# Designing a helical minibinder against a DUF6953 protein

How do you cover a patch of small, greasy side chains when it is bordered by charges of both signs? That is the problem on this DUF6953 family protein from Hyphomicrobiales, where valines, leucines and an alanine lie among arginines, aspartates and a lysine. Every structure and outcome here is computed, and none has been measured.

Target sequence: MAEADIDKQDGEHSVFEKAAKWMHEALQEKGYLDQGVAVASIRRLFGQDVTYQNENGNLAISKKVLKLFKKLTEDDFVWDKSDRAWKKRTARHKPGRQQD

Starting minibinder, 84 residues: NLALVLRLMLANPAFFDYVMDRYQEKMRRRGRLSRRVRRAFNRLIRLYLRYVASGGSAAEAAESEDFDEEFGDDDDFDFFNFLQ

The two are predicted to dock like this:
């Protein structure tokens, strides 16, 4: 219910697009983006709507933001599960987005 | 210490950015940090997010003695030394 209402507000480019772009640019700049840094940074910059509270009570990146971010990053970057961070893809990485 | 770092992050956007940039630069340069360092930073971020999610403000944190009790811990991790 509230999610649909959030998507329609203001009529400008959505804060979700702005947050995804920020994350993409941050990752491009350093070749590394920590998940926690991303959550804290986009919430501070773009407001509470770009995050959601997951089942454990922890703030996480909105699924809309993450979907847009994944489209922007395509195959140039990977998700490192052990480090909980996105990284620039290298020759050592396995095929696919997720790494161990 | 943790409570001081949290107050500064809440009150000062430039300090917030500094903490984030320094942590990520260290992660990028070394590939990965020790488990102790990662755990300390993850705790810092989680506590920051929990405080703002509860509706807490920078002004409230600056004036609250309960803030030091709640977020002041016995952890000897020196965030300021790490951030240099």
């Amino acid at each position: 219910m509230a999610e649909a209402d959030i998507d329609k507000q203001d009529g400008e480019h959505s804060v979700f697009e702005k947050a995804a772009k920020w994350m993409h640019e941050a990752l491009q700049e350093k070749g590394y983006l920590d998940q926690g840094v991303a959550v804290a940074s986009i919430r501070r910059l773009f407001g509470q709507d770009v995050t959601y509270q997951n089942e454990n009570g922890n703030l996480a990146i909105s699924k809309k933001v993450l979907k847009l971010f994944k489209k922007l990053t395509e195959d140039d970057f990977v998700w490192d599960k052990s480090d909980r961070a996105w990284k620039k893809r290298t020759a050592r990485h396995k095929p696919g987005r997720q790494q161990d | 210490n943790l409570a001081l770092v949290l107050r500064l992050m809440l009150a000062n956007p430039a300090f917030f950015d500094y903490v984030m940039d320094r942590y990520q630069e260290k992660m990028r340069r070394r590939g990965r940090l020790s488990r102790r360092v990662r755990r300390a930073f993850n705790r810092l971020i989680r506590l920051y997010l929990r405080y703002v999610a509860s509706g807490g403000s920078a002004a409230e944190a600056a004036e609250s003695e309960d803030f030091d009790e709640e977020f002041g811990d016995d952890d000897d991790f020196d965030f300021f030394n790490f951030l240099q």

The binder meets the target with helices 2 and 3. Mutations always refer to the binder. Each design is built on and compared with the reference, meaning the best design so far, which begins as the starting sequence.

## F16K

Under F16K, the interface is predicted to become much weaker. In the reference, F16 on helix 2 rests against target A40, S41 and R44, while the mutant has no reliable pose. Lysine probably fails to replace the ring's flat surface, and it brings a positive charge near an arginine.

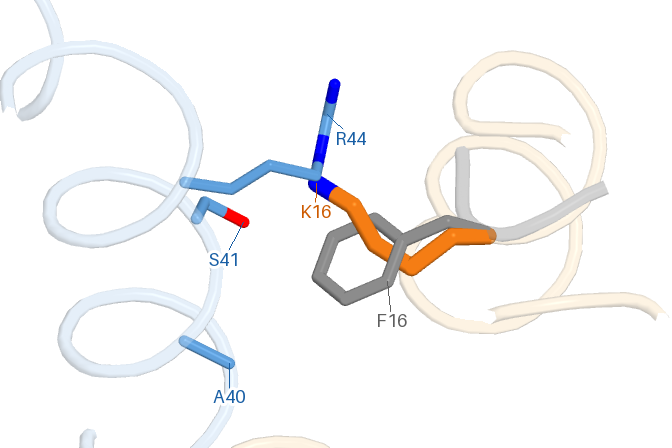
F16K laid onto the earlier pose, with the old side chain in gray, the new one in orange and target A40, S41 and R44 in blue. These views use one predicted model apiece and draw its polar contacts as dashes; only those that persist from model to model count as bonds in the text.

## Q24Y

Once Q24Y is in the sequence, predicted affinity is far lower. Q24, on helix 2, touches target Y32, L33 and V37 and hydrogen bonds to the backbone of target D34. Tyrosine leaves the binding mode uncertain, plausibly because a bulky ring cannot reproduce the amide's fit.

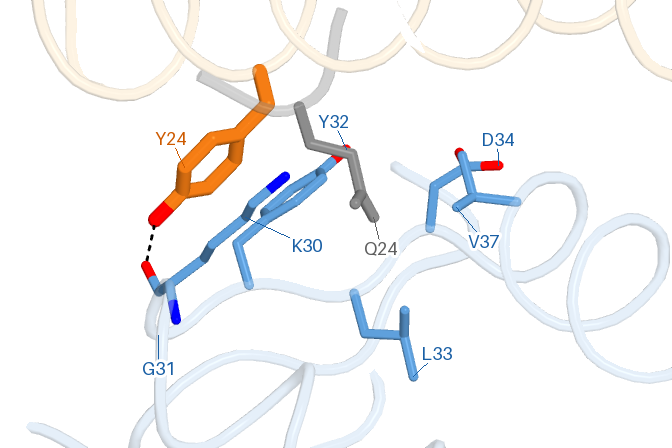
Q24Y near target Y32, L33, D34 and V37.

## L49K

With L49K present, the binder's modelled hold loosens sharply. L49 on helix 3 sits against target V39, A40 and L59, and lysine yields no dependable complex. Putting a charge on this nonpolar patch likely costs too much.

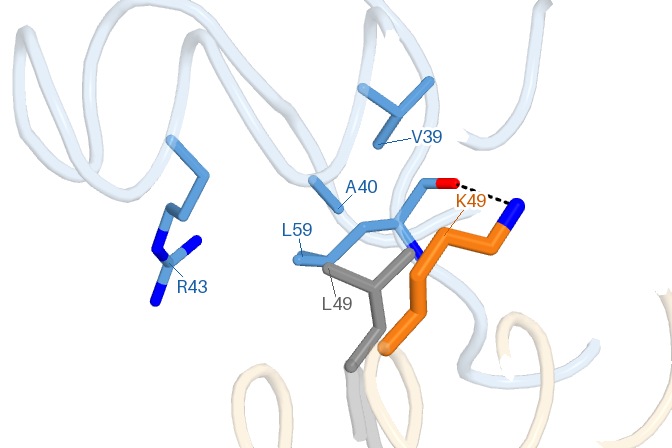
L49K beside target V39, A40, R43 and L59.

## Q24M

The Q24M variant is expected to bind more loosely. Methionine still reaches target Y32, L33 and V37, and binder Y23 picks up target V37, but the hydrogen bond to the target D34 backbone is gone. Flexible packing apparently cannot make up for that polar anchor.

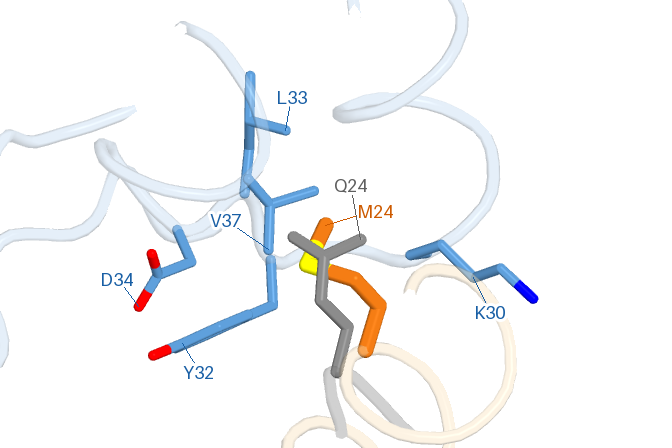
Q24M among target Y32, L33, D34 and V37.

## F41A

Predicted affinity for F41A goes down steeply. F41 on helix 3 covers target V37, and with alanine there is no convincing pose. Removing the ring probably leaves a gap at the interface and may also weaken the binder's own packing.

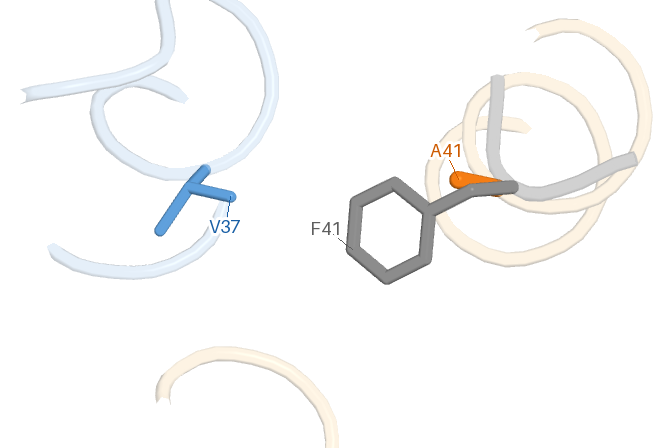
F41A opposite target V37.

## F16E

Against the target, F16E is computed to perform worse than the reference. Glutamate trades the ring's packing against target A40, S41 and R44 for a salt bridge to R44, and binder M27 gains a contact with target D83. The complementary charge may explain why it fares less badly than lysine, but the ring beats both.

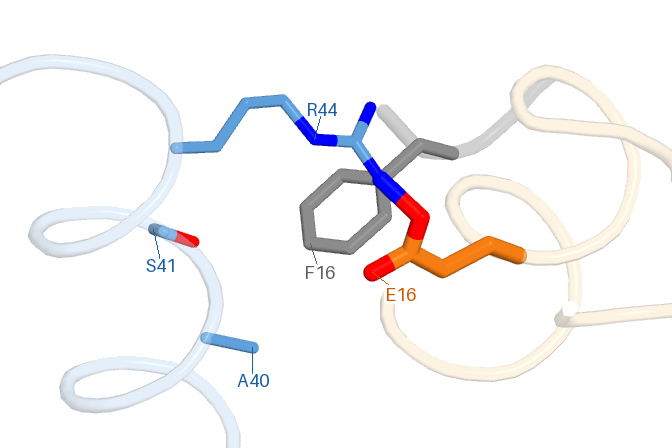
F16E with target A40, S41 and R44.

## R38D

Under R38D, the modelled interface becomes weaker. R38 on helix 3 lies against target D83, whereas aspartate forms a salt bridge with target R84. The new ion pair is evidently not enough, perhaps because it puts a negative charge close to that target aspartate.

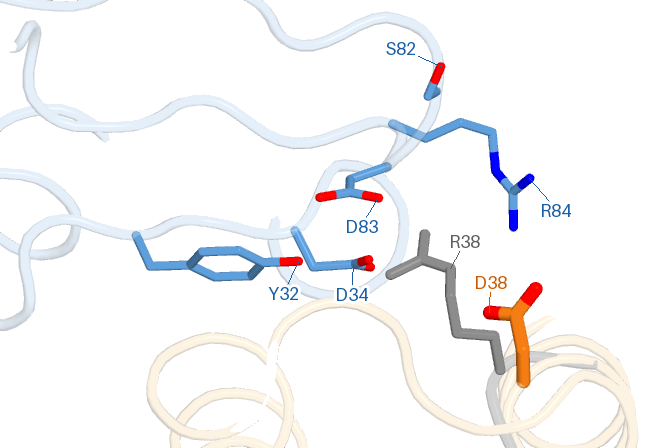
R38D near target D83 and R84.

## Q24I

Once Q24I is in place, affinity is predicted to be much lower. No trustworthy pose replaces the glutamine's contacts along target Y32 to V37. Like methionine, isoleucine has no side-chain hydrogen bond to offer, and its branching near the backbone may make the fit harder still.

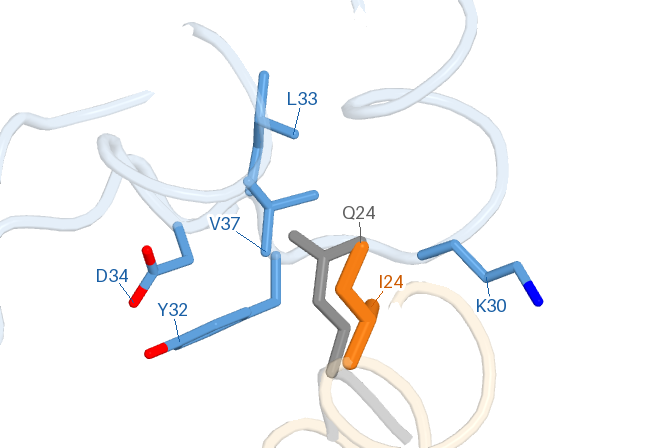
Q24I facing target Y32, L33, D34 and V37.

## P13G and E69K

With P13G and E69K together, the predicted hold tightens, and this design becomes the reference. Position 13 on helix 2 only grazes target R44 as either residue, and position 69 on helix 5 makes no lasting target contact. The contacts do not explain the gain, and neither mutation can be credited alone.

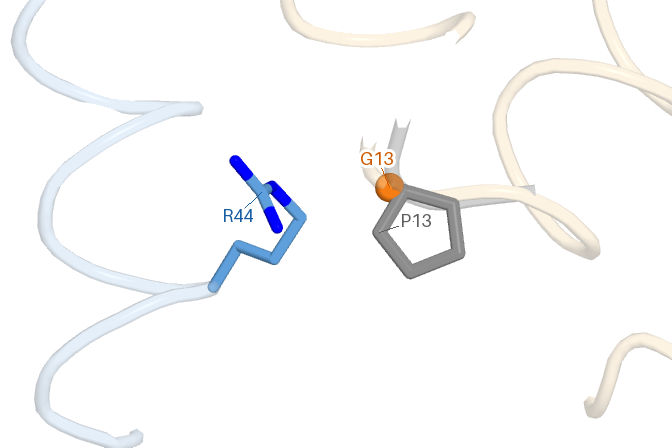
P13G close to target R44.

## Y23K and R28V

The variant carrying Y23K and R28V is expected to bind far more loosely. In the reference, Y23 on helix 2 leans on target D34, while R28 on the same helix touches target Y32 and hydrogen bonds to the target K30 backbone. The double mutant cannot be placed reliably, and either change could be responsible.

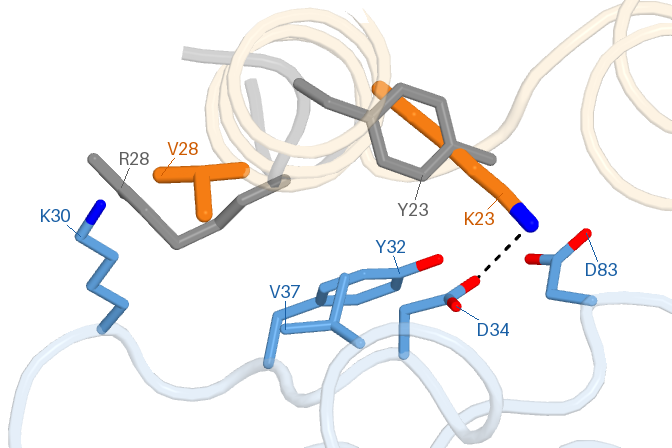
Y23K and R28V around target K30, Y32 and D34.

## D17S and Q24L

Predicted affinity with D17S and Q24L falls a long way. On helix 2, serine gives up the salt bridge from D17 to target R44. Leucine keeps target Y32, L33 and V37 and reaches K30, but loses D34 and its backbone hydrogen bond.

Binder R28 also lets go of target K30 and Y32, while binder E25 gains a salt bridge to target K30. The lost polar anchors are a likely cause, though the blame cannot be divided between the mutations.

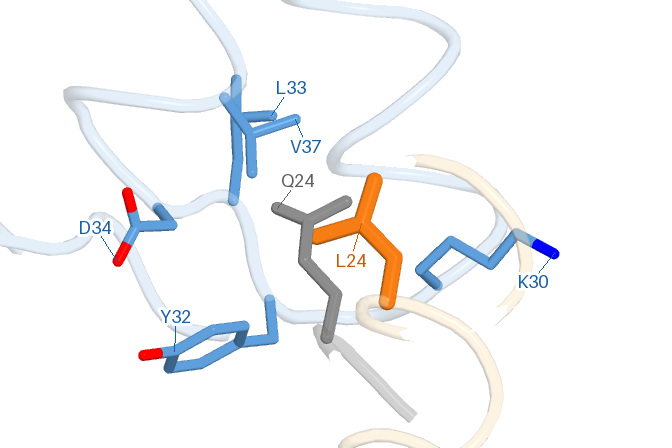
Q24L alongside target K30, Y32, L33, D34 and V37.

## D17N

D17N is computed to perform worse than the reference. Asparagine is about the size of aspartate but neutral, and the salt bridge to target R44 fades to a glancing contact. That suggests the charge matters, although binder R28 also loses its hydrogen bond to target K30.

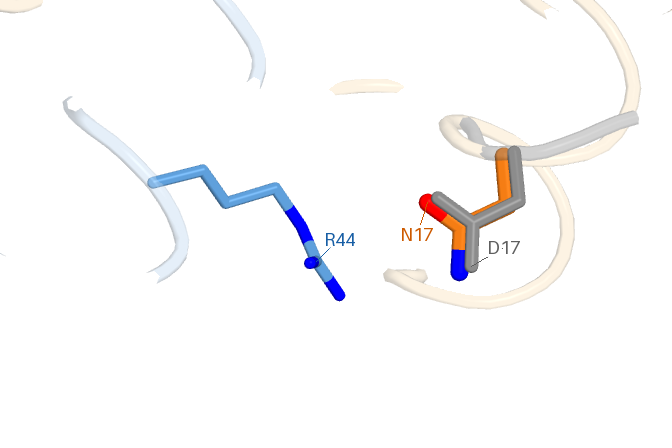
D17N next to target R44.

## D21E

Under D21E, the predicted interface is neither stronger nor weaker, so the reference stays. Either acid at this helix 2 position forms a salt bridge with target K30, whose flexible side chain presumably accommodates the extra length. The hydrogen bond from binder R28 to target K30 disappears again, at no evident net cost.

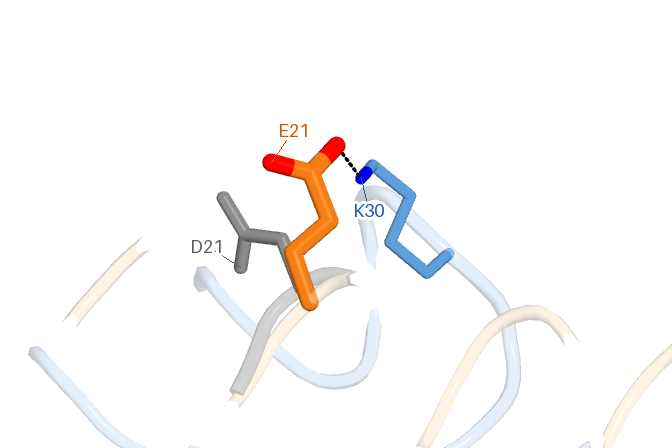
D21E with target K30.

## V37P

Once V37P is in the sequence, predicted affinity is higher, and the mutation carries forward. This is the binder's own position 37, on helix 3, and neither residue there keeps contact with the target. The R28 hydrogen bond to target K30 drops out, which does not explain a gain. Proline might help set the local backbone shape, but that is conjecture.

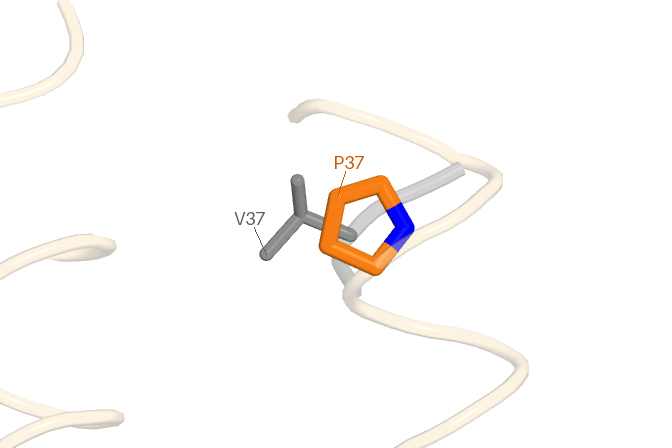
V37P, with no target residue close enough to draw.

## F16Y and N42D

With F16Y and N42D present, the modelled hold loosens greatly. F16 had covered target A40, S41 and R44, N42 on helix 3 had no regular target partner, and the mutant has no credible pose. The added hydroxyl may fit poorly or the new charge may disturb the binder, and this design cannot separate the two.

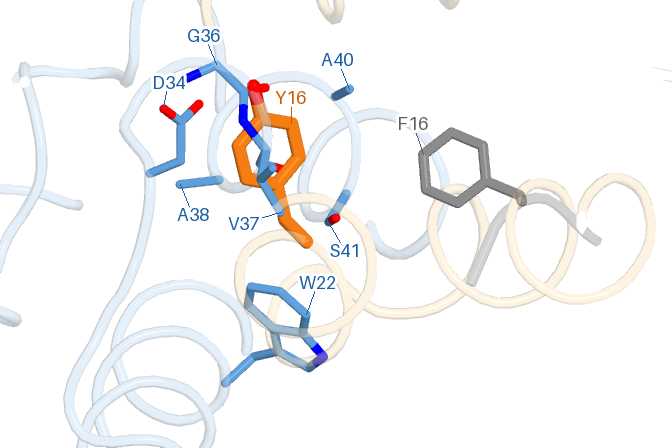
F16Y laid onto the earlier pose, with target residues including V37, A40 and S41.

## L49I

The L49I variant is expected to bind much more loosely. Isoleucine touches target V39, A40 and L59 just as leucine does, and binder V52 even gains target R43, so the contacts leave the drop unexplained. Taken with L49K, it suggests that the position needs leucine's shape as well as its hydrophobicity.

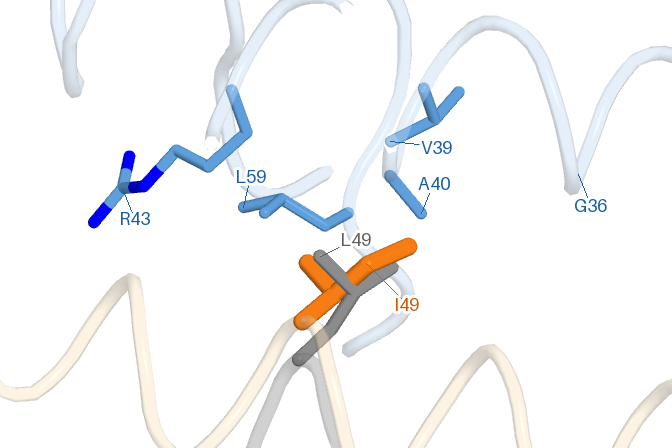
L49I against target V39, A40, R43 and L59.

## L47V

Predicted affinity for L47V goes up, making it the new reference. Neither residue at this helix 3 position holds a target contact, but others shift: binder Y23 gains target D34, F41 gains target G36, and L49 exchanges target A40 for R43. The smaller side chain may let the helices settle differently.

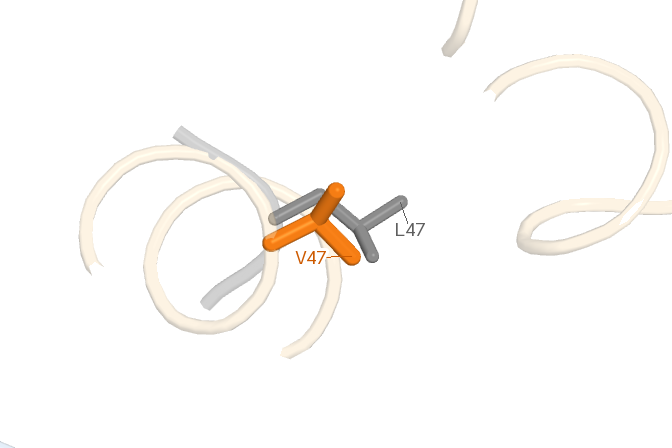
L47V, with no target residue near enough to show.

## M20T

M20T is computed to perform far worse than the reference. Threonine on helix 2 still touches target V37, as methionine does. However, binder Y23, F41 and I45 lose target D34, G36 and A40 respectively, while binder L49 gains target A40 and A53 gains target L59. A short, polar side chain probably fills this space poorly and shifts the surrounding packing.

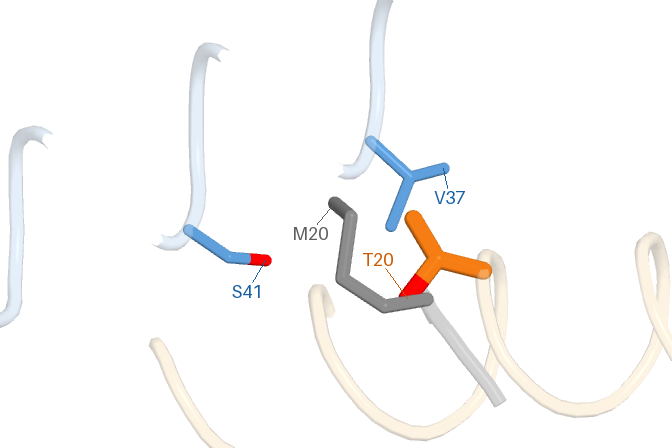
M20T near target V37 and S41.

## The best design and what the target wants

The best design carries P13G, V37P, L47V and E69K. It is predicted to bind far better than the start, with a confidently modelled interface.

Final sequence: NLALVLRLMLANGAFFDYVMDRYQEKMRRRGRLSRRPRRAFNRLIRVYLRYVASGGSAAEAAESEDFDKEFGDDDDFDFFNFLQ

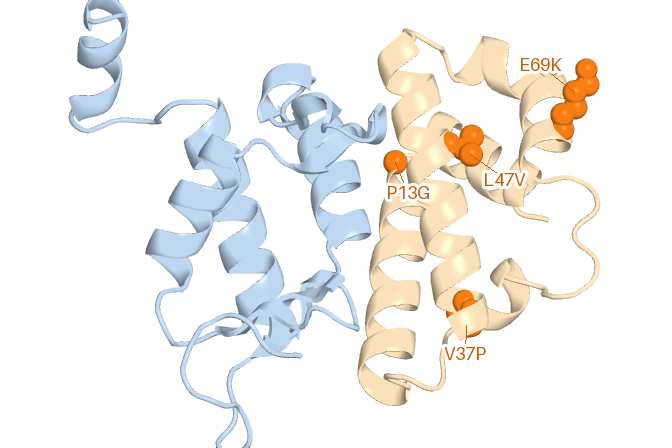
The final complex, with the target in pale blue, the binder in pale orange and the mutated side chains as orange spheres.

The predictions favor a nonpolar center with closely matched shapes: phenylalanine at binder position 16 over target A40, S41 and R44, methionine at 20 and phenylalanine at 41 over target V37, and leucine at 49 against target V39, R43 and L59. Binder Y23, M27, R28, I45 and Y48 add packing but are not tested individually.

Around that center, they favor glutamine at 24 for the target D34 backbone, aspartate at 17 for target R44, and arginine at 38, which forms a salt bridge with target D83 in the final model. Either acid serves at 21.

They argue against charges at 16 or 49, smaller side chains at 20 or 41, isoleucine at 49, and trading the amide at 24 or the charge at 17 for something else. A new salt bridge does not guarantee a better design. All the predicted gains come from positions with little or no target contact, so keep the contact residues and explore the scaffold that presents them.